The target is an HPt domain-containing protein from a Chloroflexota bacterium.

Target sequence: MYVFNISIRVLDNYILRVGILQSMDDFDVEEWAEMQTKYVTHIISEIPKIKAALNSKDYEGLRIFGHNIKGSGGMYGFDDVTDVGFKMESLAKAEDFNSLEAVVGELETIINAKNCK

Starting nanobody: QVQLQESGGGLVQAGGSLRLSCTVSGRSSRPYILGWFRQAAGKGREFVAAMVIVNGTTYHTDSVKGRFTISKDSAKNTMYLQMNSLKPEDTAVYYCAHKRLTFGGGDFEDVDNWGQGTQVTVSS

Co-folded model of the target and the binder:
């Protein structure tokens, strides 16, 4: 039977045992923040590779990266990353070096601002 | 473990509408994505629509964009697929899917849990 106090945190264990108050919107705020941070850190770690791809005119590599961040940015709450992904994918298909250079700079600016620590 | 139960499938005439439901129960590793896939006879299972539950971000495959709408009712632990302007090509078994959010993003290739499916048949 139950031996815990009735605070909201102790109730989490009670709720799981009796199956009440589980909502699809329940989430661990700290886990979510960690996932968002790991995403930002991952994009930062990719910046040197993206710059190298730009300098070598690897447009297919840039297209694939753009496609991936277009699909993933919004999942982590970063619509601006999604927007950059759209631009990068489209400009890589067009092989527009100068515009890609600007978009890579835009990505770096955006992502570094999210890593303000 | 997460359990998914679909409902709302059936037979409908072309041009009609149908609303699928996916009720979510059990303990879920959060944050996560819920989505809909479909499998027509003789074809592979294909992505239809998805929602990132924590922030409400949605995705739709091009062939259903403007016709299908994904939504949720958190009070009922239920995700919906509203299907309008149905075509015979939409005939398939529709599956609810659950996936933990990952760094890879975008694709639903590593679905963690599937529902049993509900048949949707669109007649001419």
């Amino acid at each position: 039977m139950y031996v815990f106090n009735i605070s909201i945190r102790v109730l989490d264990n009670y709720i799981l045992r009796v199956g009440i108050l589980q909502s699809m919107d329940d989430f661990d705020v700290e886990e979510w923040a960690e996932m968002q941070t790991k995403y930002v850190t991952h994009i930062i770690s990719e910046i040197p590779k993206i710059k190298a791809a730009l300098n070598s005119k690897d447009y297919e590599g840039l297209r694939i990266f753009g496609h991936n961040i277009k699909g993933s940015g919004g999942m982590y709450g970063f619509d601006d990353v999604t927007d950059v992904g759209f631009k990068m994918e489209s400009l890589a298909k067009a092989e527009d070096f100068n515009s890609l250079e600007a978009v890579v700079g835009e990505l770096e600016t955006i992502i570094n601002a999210k890593n303000c620590k | 473990q997460v359990q998914l139960q679909e409902s709302g499938g059936g037979l409908v005439q072309a041009g009609g509408s149908l609303r699928l439901s996916c009720t979510v129960s059990g303990r879920s590793s959060r944050p996560y994505i819920l989505g809909w896939f479909r499998q027509a006879a003789g074809k592979g299972r294909e992505f239809v629509a998805a929602m990132v539950i924590v922030n409400g971000t949605t995705y739709h495959t091009d062939s259903v964009k403007g016709r299908f709408t994904i939504s949720k009712d958190s009070a009922k632990n239920t995700m919906y697929l509203q299907m309008n302007s149905l075509k015979p090509e939409d005939t398939a078994v529709y599956y609810c899917a659950h996936k933990r959010l990952t760094f890879g993003g975008g694709d639903f290739e590593d679905v963690d849990n599937w529902g049993q499916g509900t048949q949707v048949t669109v007649s001419s």

Nothing here is measured in a lab: every structure and every effect on binding is a computed prediction.

## Step 1: CDR1 and CDR2

The nanobody, numbered sequentially along its chain, receives four mutations: glycine 26 to glutamine, isoleucine 53 to tyrosine, asparagine 55 to histidine and tyrosine 59 to serine. Together they are predicted to impair binding.

In the starting design, Ile53 rests against the target's Met24, while Asn55 and Tyr59 hydrogen-bond to the target backbone around Met75. The variant cannot be placed reliably, so no single mutation can be blamed. The starting design remains the parent, on which the next step builds.

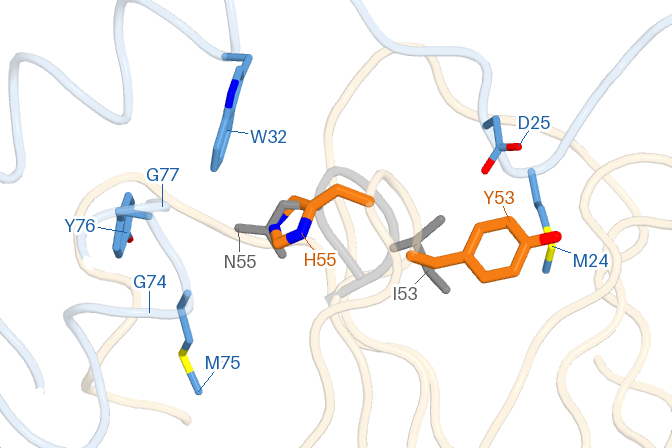
Asparagine 55 to histidine and isoleucine 53 to tyrosine, overlaid on the parent's pose, with old side chains gray, new ones orange and target residues, including Met24, Gly74 and Met75, blue. In every panel, a dashed line is a polar contact in that particular model; the description keeps to bonds found in a majority of the models.

## Step 2: Arginine at 106

Mutating glycine 106 to arginine in CDR3 leaves predicted binding about the same. Glycine only grazes the target's Gly71 and Met75, and arginine likewise only grazes Asn68 and Met75. The longer side chain finds no firm partner, and the parent stays.

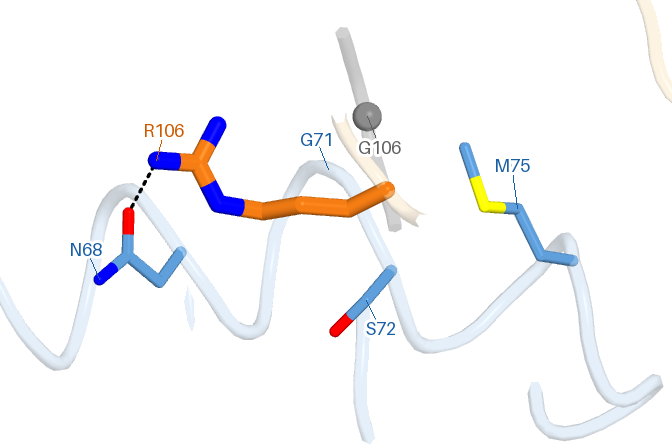
Glycine 106 to arginine, with the target's Asn68, Gly71 and Met75.

## Step 3: Phenylalanine at 57

In CDR2, threonine 57 to phenylalanine gives a predicted gain. Threonine touches the target's Gly74 and hydrogen-bonds to its backbone, whereas phenylalanine lies against both Gly74 and Met75. That hydrogen bond is lost, as is one from the binder's Tyr59 to the target's Gly71. An aromatic ring suits the flat surface at a glycine and the nonpolar side chain of methionine, which plausibly outweighs both losses. This variant becomes the parent.

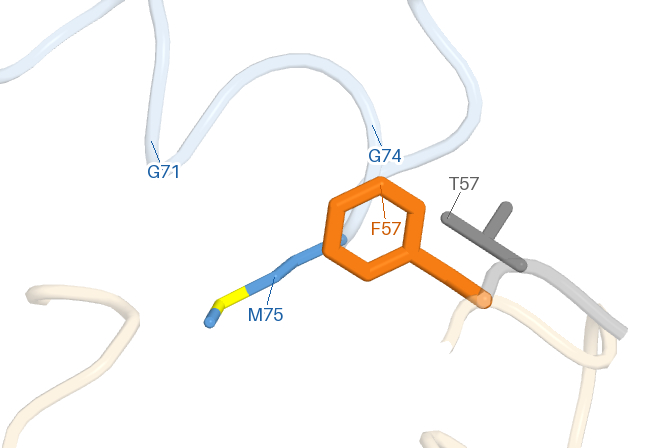
Threonine 57 to phenylalanine, with the target's Gly71, Gly74 and Met75.

## Step 4: All three CDRs

Serine 29 to asparagine, isoleucine 53 to alanine, tyrosine 59 to glutamate and leucine 101 to tyrosine together bring a large predicted loss.

In the parent, Leu101 sits among the target's Trp32, Met35 and Tyr76, while Ile53 and Tyr59 each cover a target methionine. Crowding the first site and stripping nonpolar surface from the others could both hurt, but the variant has no dependable pose to show this. The mutations are dropped.

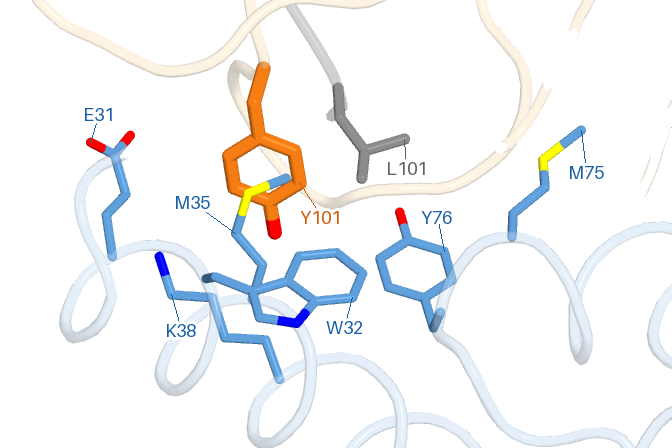
Leucine 101 to tyrosine, overlaid on the parent's pose, with the target's Trp32, Met35 and Tyr76.

## Step 5: Valine at 27

Arginine 27 to valine, in CDR1, is predicted to improve binding. Arginine leans on the target's Gln22, while valine only brushes Gln22, Ser23 and Met24. Elsewhere, the binder's Val24 now meets the target's Met24 as Lys72 ceases to, and its Ser29 settles against the target's Phe27 and Asp28. The benefit may therefore come from how the neighbouring residues sit. Val27 is carried forward.

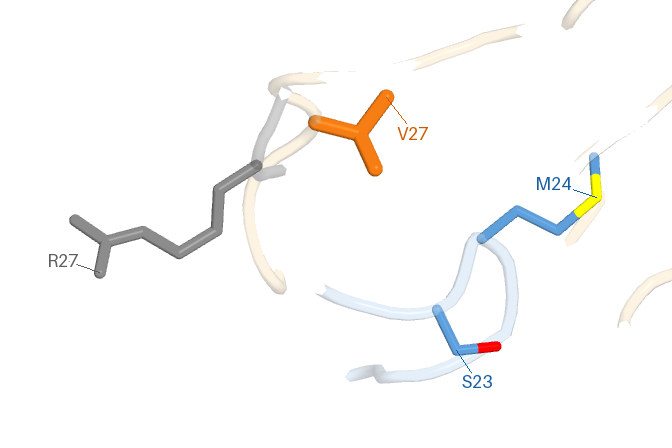
Arginine 27 to valine, with the old binder overlaid on the new pose beside the target's Ser23 and Met24.

## Step 6: Glutamate at 106

With glycine 106 to glutamate, predicted binding is essentially unchanged. Glutamate presses on the target's Met75, which glycine hardly reaches, but the binder's Tyr59 loses its own contact with that methionine. One contact seems to replace another, and the parent is retained.

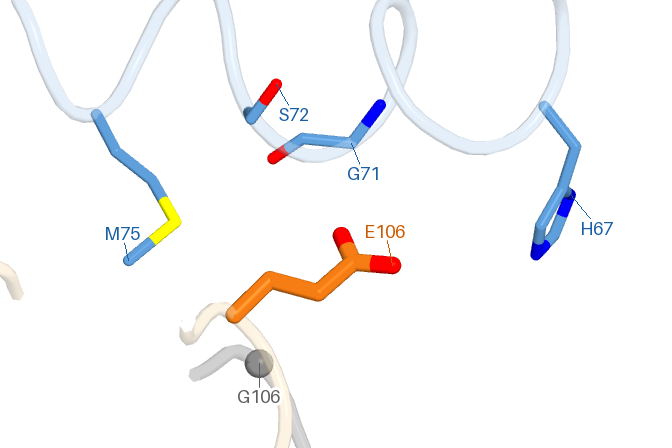
Glycine 106 to glutamate, with the target's His67, Gly71 and Met75.

## Step 7: Tyrosine at 54

Changing valine 54 to tyrosine in CDR2 produces a predicted loss. Both side chains lie against the target's Phe27 and Trp32, so the contacts do not explain the difference. Tyrosine may be too bulky or polar for this spot. Val54 stays.

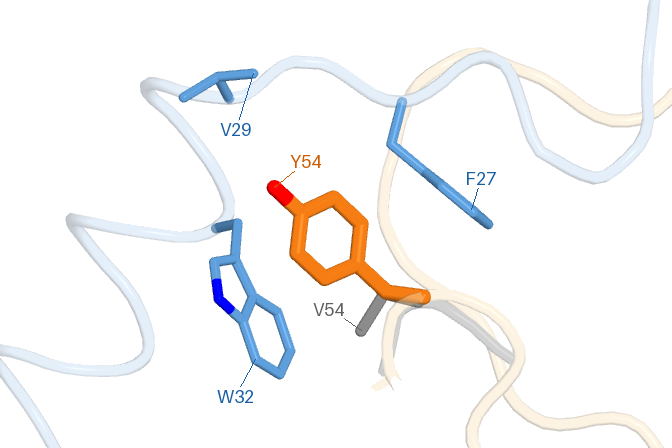
Valine 54 to tyrosine, with the target's Phe27, Val29 and Trp32.

## Step 8: CDR1 and CDR3

This step combines serine 28 to threonine, phenylalanine 103 to leucine, glycine 105 to serine and glycine 106 to glutamate. The result is a predicted gain.

Leu103 keeps phenylalanine's contacts with the target's Lys38 and Tyr39, and its backbone takes over from the binder's Thr102 in hydrogen-bonding to the target's Tyr76. Glu106 lies against Met75 and Tyr76 and also hydrogen-bonds to that tyrosine. Thr28 and Ser105 make little or no contact.

Glu106 alone makes no clear difference in step 6, so the gain appears to need at least one of the other mutations. All four enter the parent.

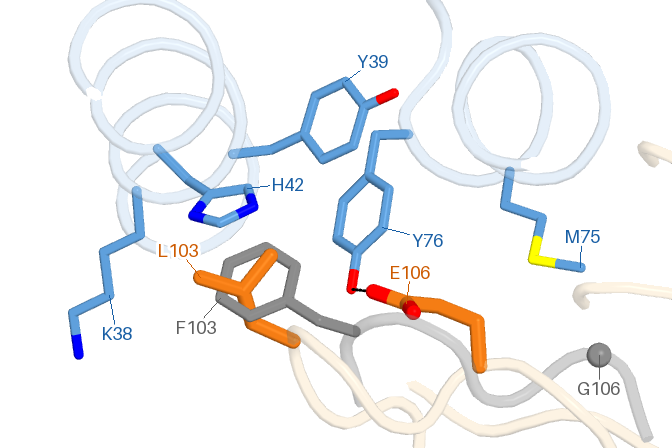
Phenylalanine 103 to leucine and glycine 106 to glutamate, with the target's Lys38, Tyr39, Met75 and Tyr76.

## Step 9: Positions 29, 32, 34 and 53

Serine 29 to glycine, tyrosine 32 to isoleucine, leucine 34 to serine and isoleucine 53 to leucine are jointly predicted to impair binding severely.

Gly29 keeps the backbone hydrogen bond to the target's Asp28 but loses serine's packing against Phe27 and Asp28. Ile32 lacks tyrosine's hydroxyl and forms no bond to the target's Met24 backbone. Leu53 still touches Met24, while Ser34 has no stable contact. A looser CDR1 is a likely cause, though the mutations are not separated. None is kept.

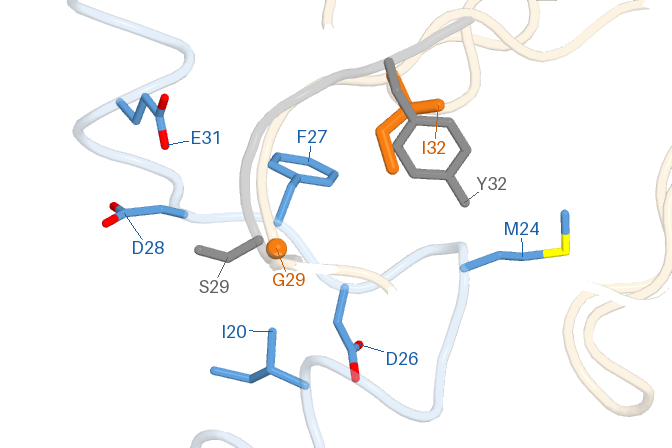
Serine 29 to glycine and tyrosine 32 to isoleucine, with the target's Met24, Phe27 and Asp28.

## Step 10: Positions 29, 31, 34 and 52

Combining serine 29 to arginine, proline 31 to leucine, leucine 34 to isoleucine and valine 52 to threonine leads to a predicted loss.

New salt bridges join the binder's Arg29 and Arg100 to the target's Asp26 and Glu31, respectively. However, binder positions 31 and 101 both lose the target's Met35, and Tyr32 loses its bond to the target's Met24 backbone. Surface salt bridges compete with water and may not repay those losses. The parent stands.

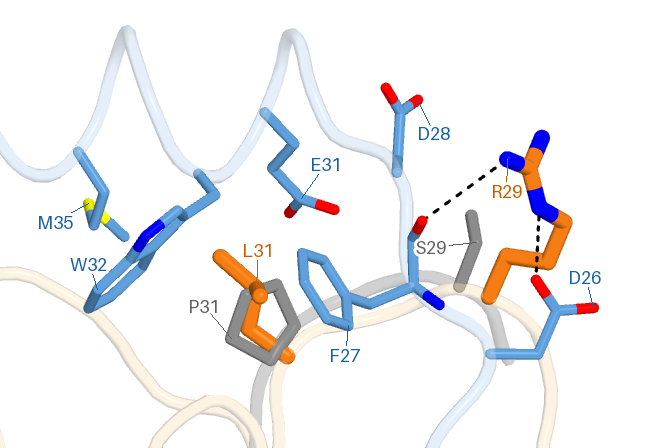
Serine 29 to arginine and proline 31 to leucine, with the target's Asp26, Phe27, Glu31, Trp32 and Met35.

## Step 11: Arginine at 55

Asparagine 55 to arginine, in CDR2, causes a large predicted loss. Asparagine hydrogen-bonds to the target backbone at both Gly74 and Met75. Arginine keeps the Gly74 bond and reaches Gly77, but gives up the Met75 bond. The short amide probably matches the spacing of this backbone better, and it stays.

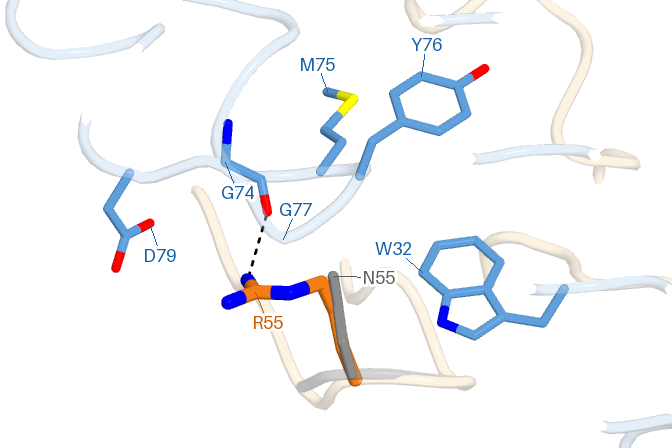
Asparagine 55 to arginine, with the target's Gly74, Met75 and Gly77.

## Step 12: Glutamine at 55

Mutating asparagine 55 to glutamine is predicted to impair binding sharply. No reliable pose emerges, so the new contacts are unknown. Glutamine carries the same amide one carbon farther out, which suggests that reach matters as well as chemistry in bonding to the target's Gly74 and Met75. The parent is unchanged.

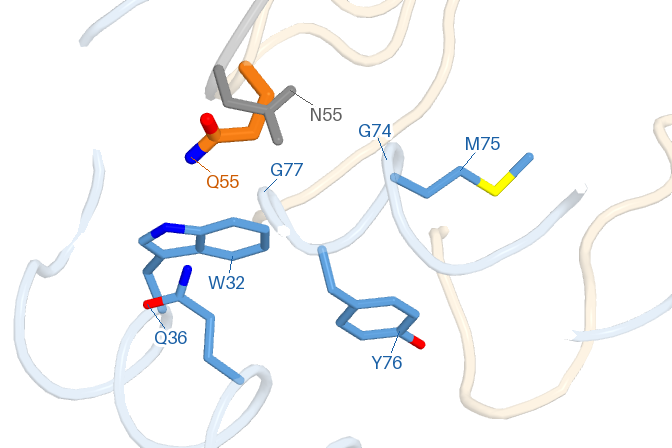
Asparagine 55 to glutamine, with the target's Gly74, Met75 and Tyr76.

## Step 13: Isoleucine at 54

Valine 54 to isoleucine has little effect on predicted binding. Isoleucine preserves the contacts with the target's Phe27 and Trp32. Taken with step 7, this suggests that the site accepts a slightly larger aliphatic side chain more readily than a tyrosine ring. The parent keeps valine.

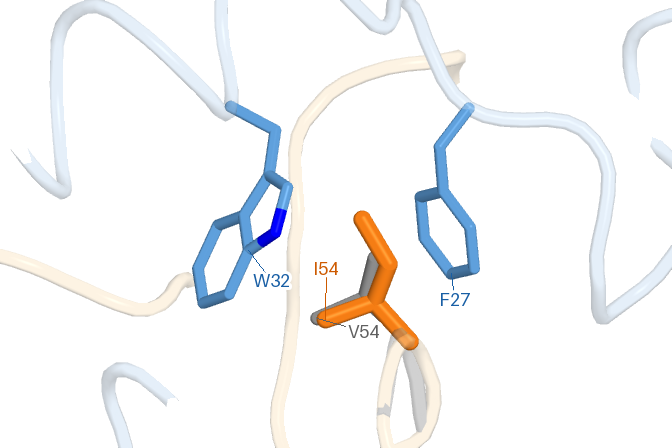
Valine 54 to isoleucine, with the target's Phe27 and Trp32.

## Step 14: Isoleucine at 31

In CDR1, proline 31 to isoleucine is predicted to impair binding. Both residues touch the target's Glu31, Trp32 and Met35. Nearby, though, the binder's Val24 loses the target's Met24, and its Ser29 loses both the contact with Phe27 and the backbone bond to Asp28. Proline's rigid ring may hold the loop in shape for its neighbours. Pro31 is retained.

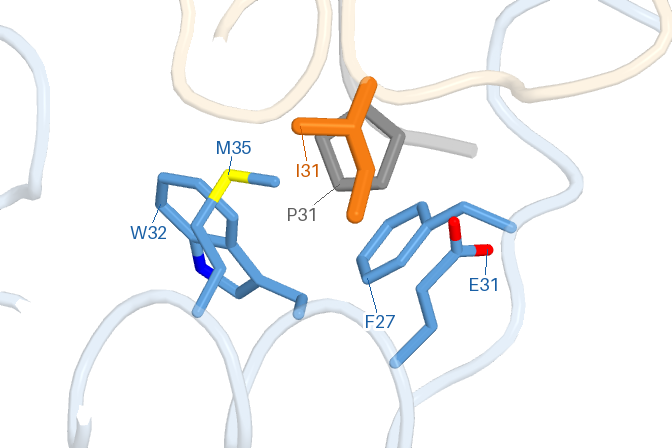
Proline 31 to isoleucine, with the target's Phe27, Glu31, Trp32 and Met35.

## Step 15: Lysine at 55

Asparagine 55 to lysine yields a large predicted loss. The variant cannot be positioned with confidence, but a long, charged side chain presumably fails to reproduce asparagine's bonds to the target's Gly74 and Met75. The mutation is discarded.

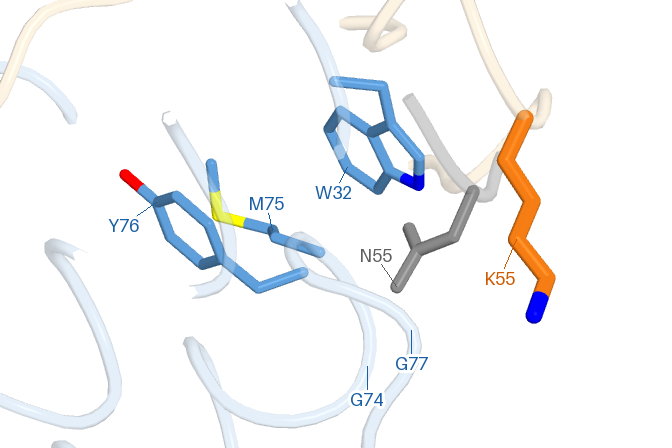
Asparagine 55 to lysine, with the target's Gly74, Met75 and Gly77.

## The resulting design

The best design is the parent from step 8, carrying Val27, Thr28, Phe57, Leu103, Ser105 and Glu106. Its interface is modelled with confidence, and its predicted gain over the start is large.

Final sequence: QVQLQESGGGLVQAGGSLRLSCTVSGVTSRPYILGWFRQAAGKGREFVAAMVIVNGFTYHTDSVKGRFTISKDSAKNTMYLQMNSLKPEDTAVYYCAHKRLTLGSEDFEDVDNWGQGTQVTVSS

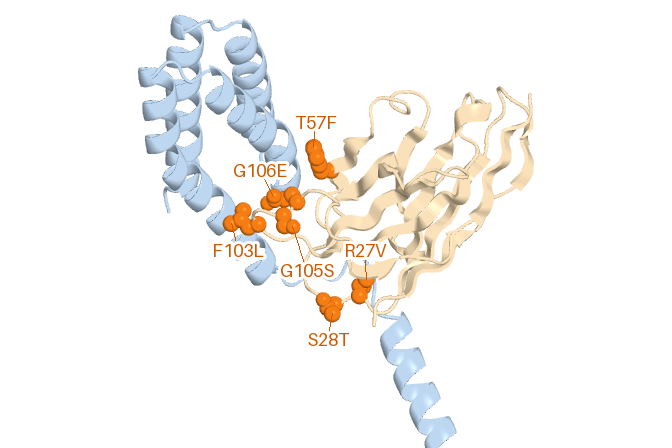
The whole final complex, with the target pale blue, the binder pale orange and side chains that differ from the start as orange spheres.

## What this target wants

The predictions favor nonpolar packing combined with well-placed hydrogen bonds to the target backbone. Around the target's Gly74 and Met75, they favor asparagine at binder position 55 and an aromatic ring at 57, supported by Val52 and Tyr59. The target's Phe27, Trp32 and Met35 are covered by the binder's Pro31, Leu101 and a valine or isoleucine at 54.

The target loop from Met24 to Asp28 takes hydrogen bonds from the binder's Ser29, Tyr32, Ser74 and Asn77, a salt bridge from Lys72 and packing from Val24 and Ile53. Nearby, valine is favored over arginine at binder position 27. The binder's Leu103 and Glu106 engage the target's Tyr76, though their predicted benefit appears only within a group of mutations.

The predictions argue against longer side chains at binder position 55, tyrosine at 54, replacing Pro31, and combinations that give up Tyr32's bond to the target backbone, even when they add salt bridges.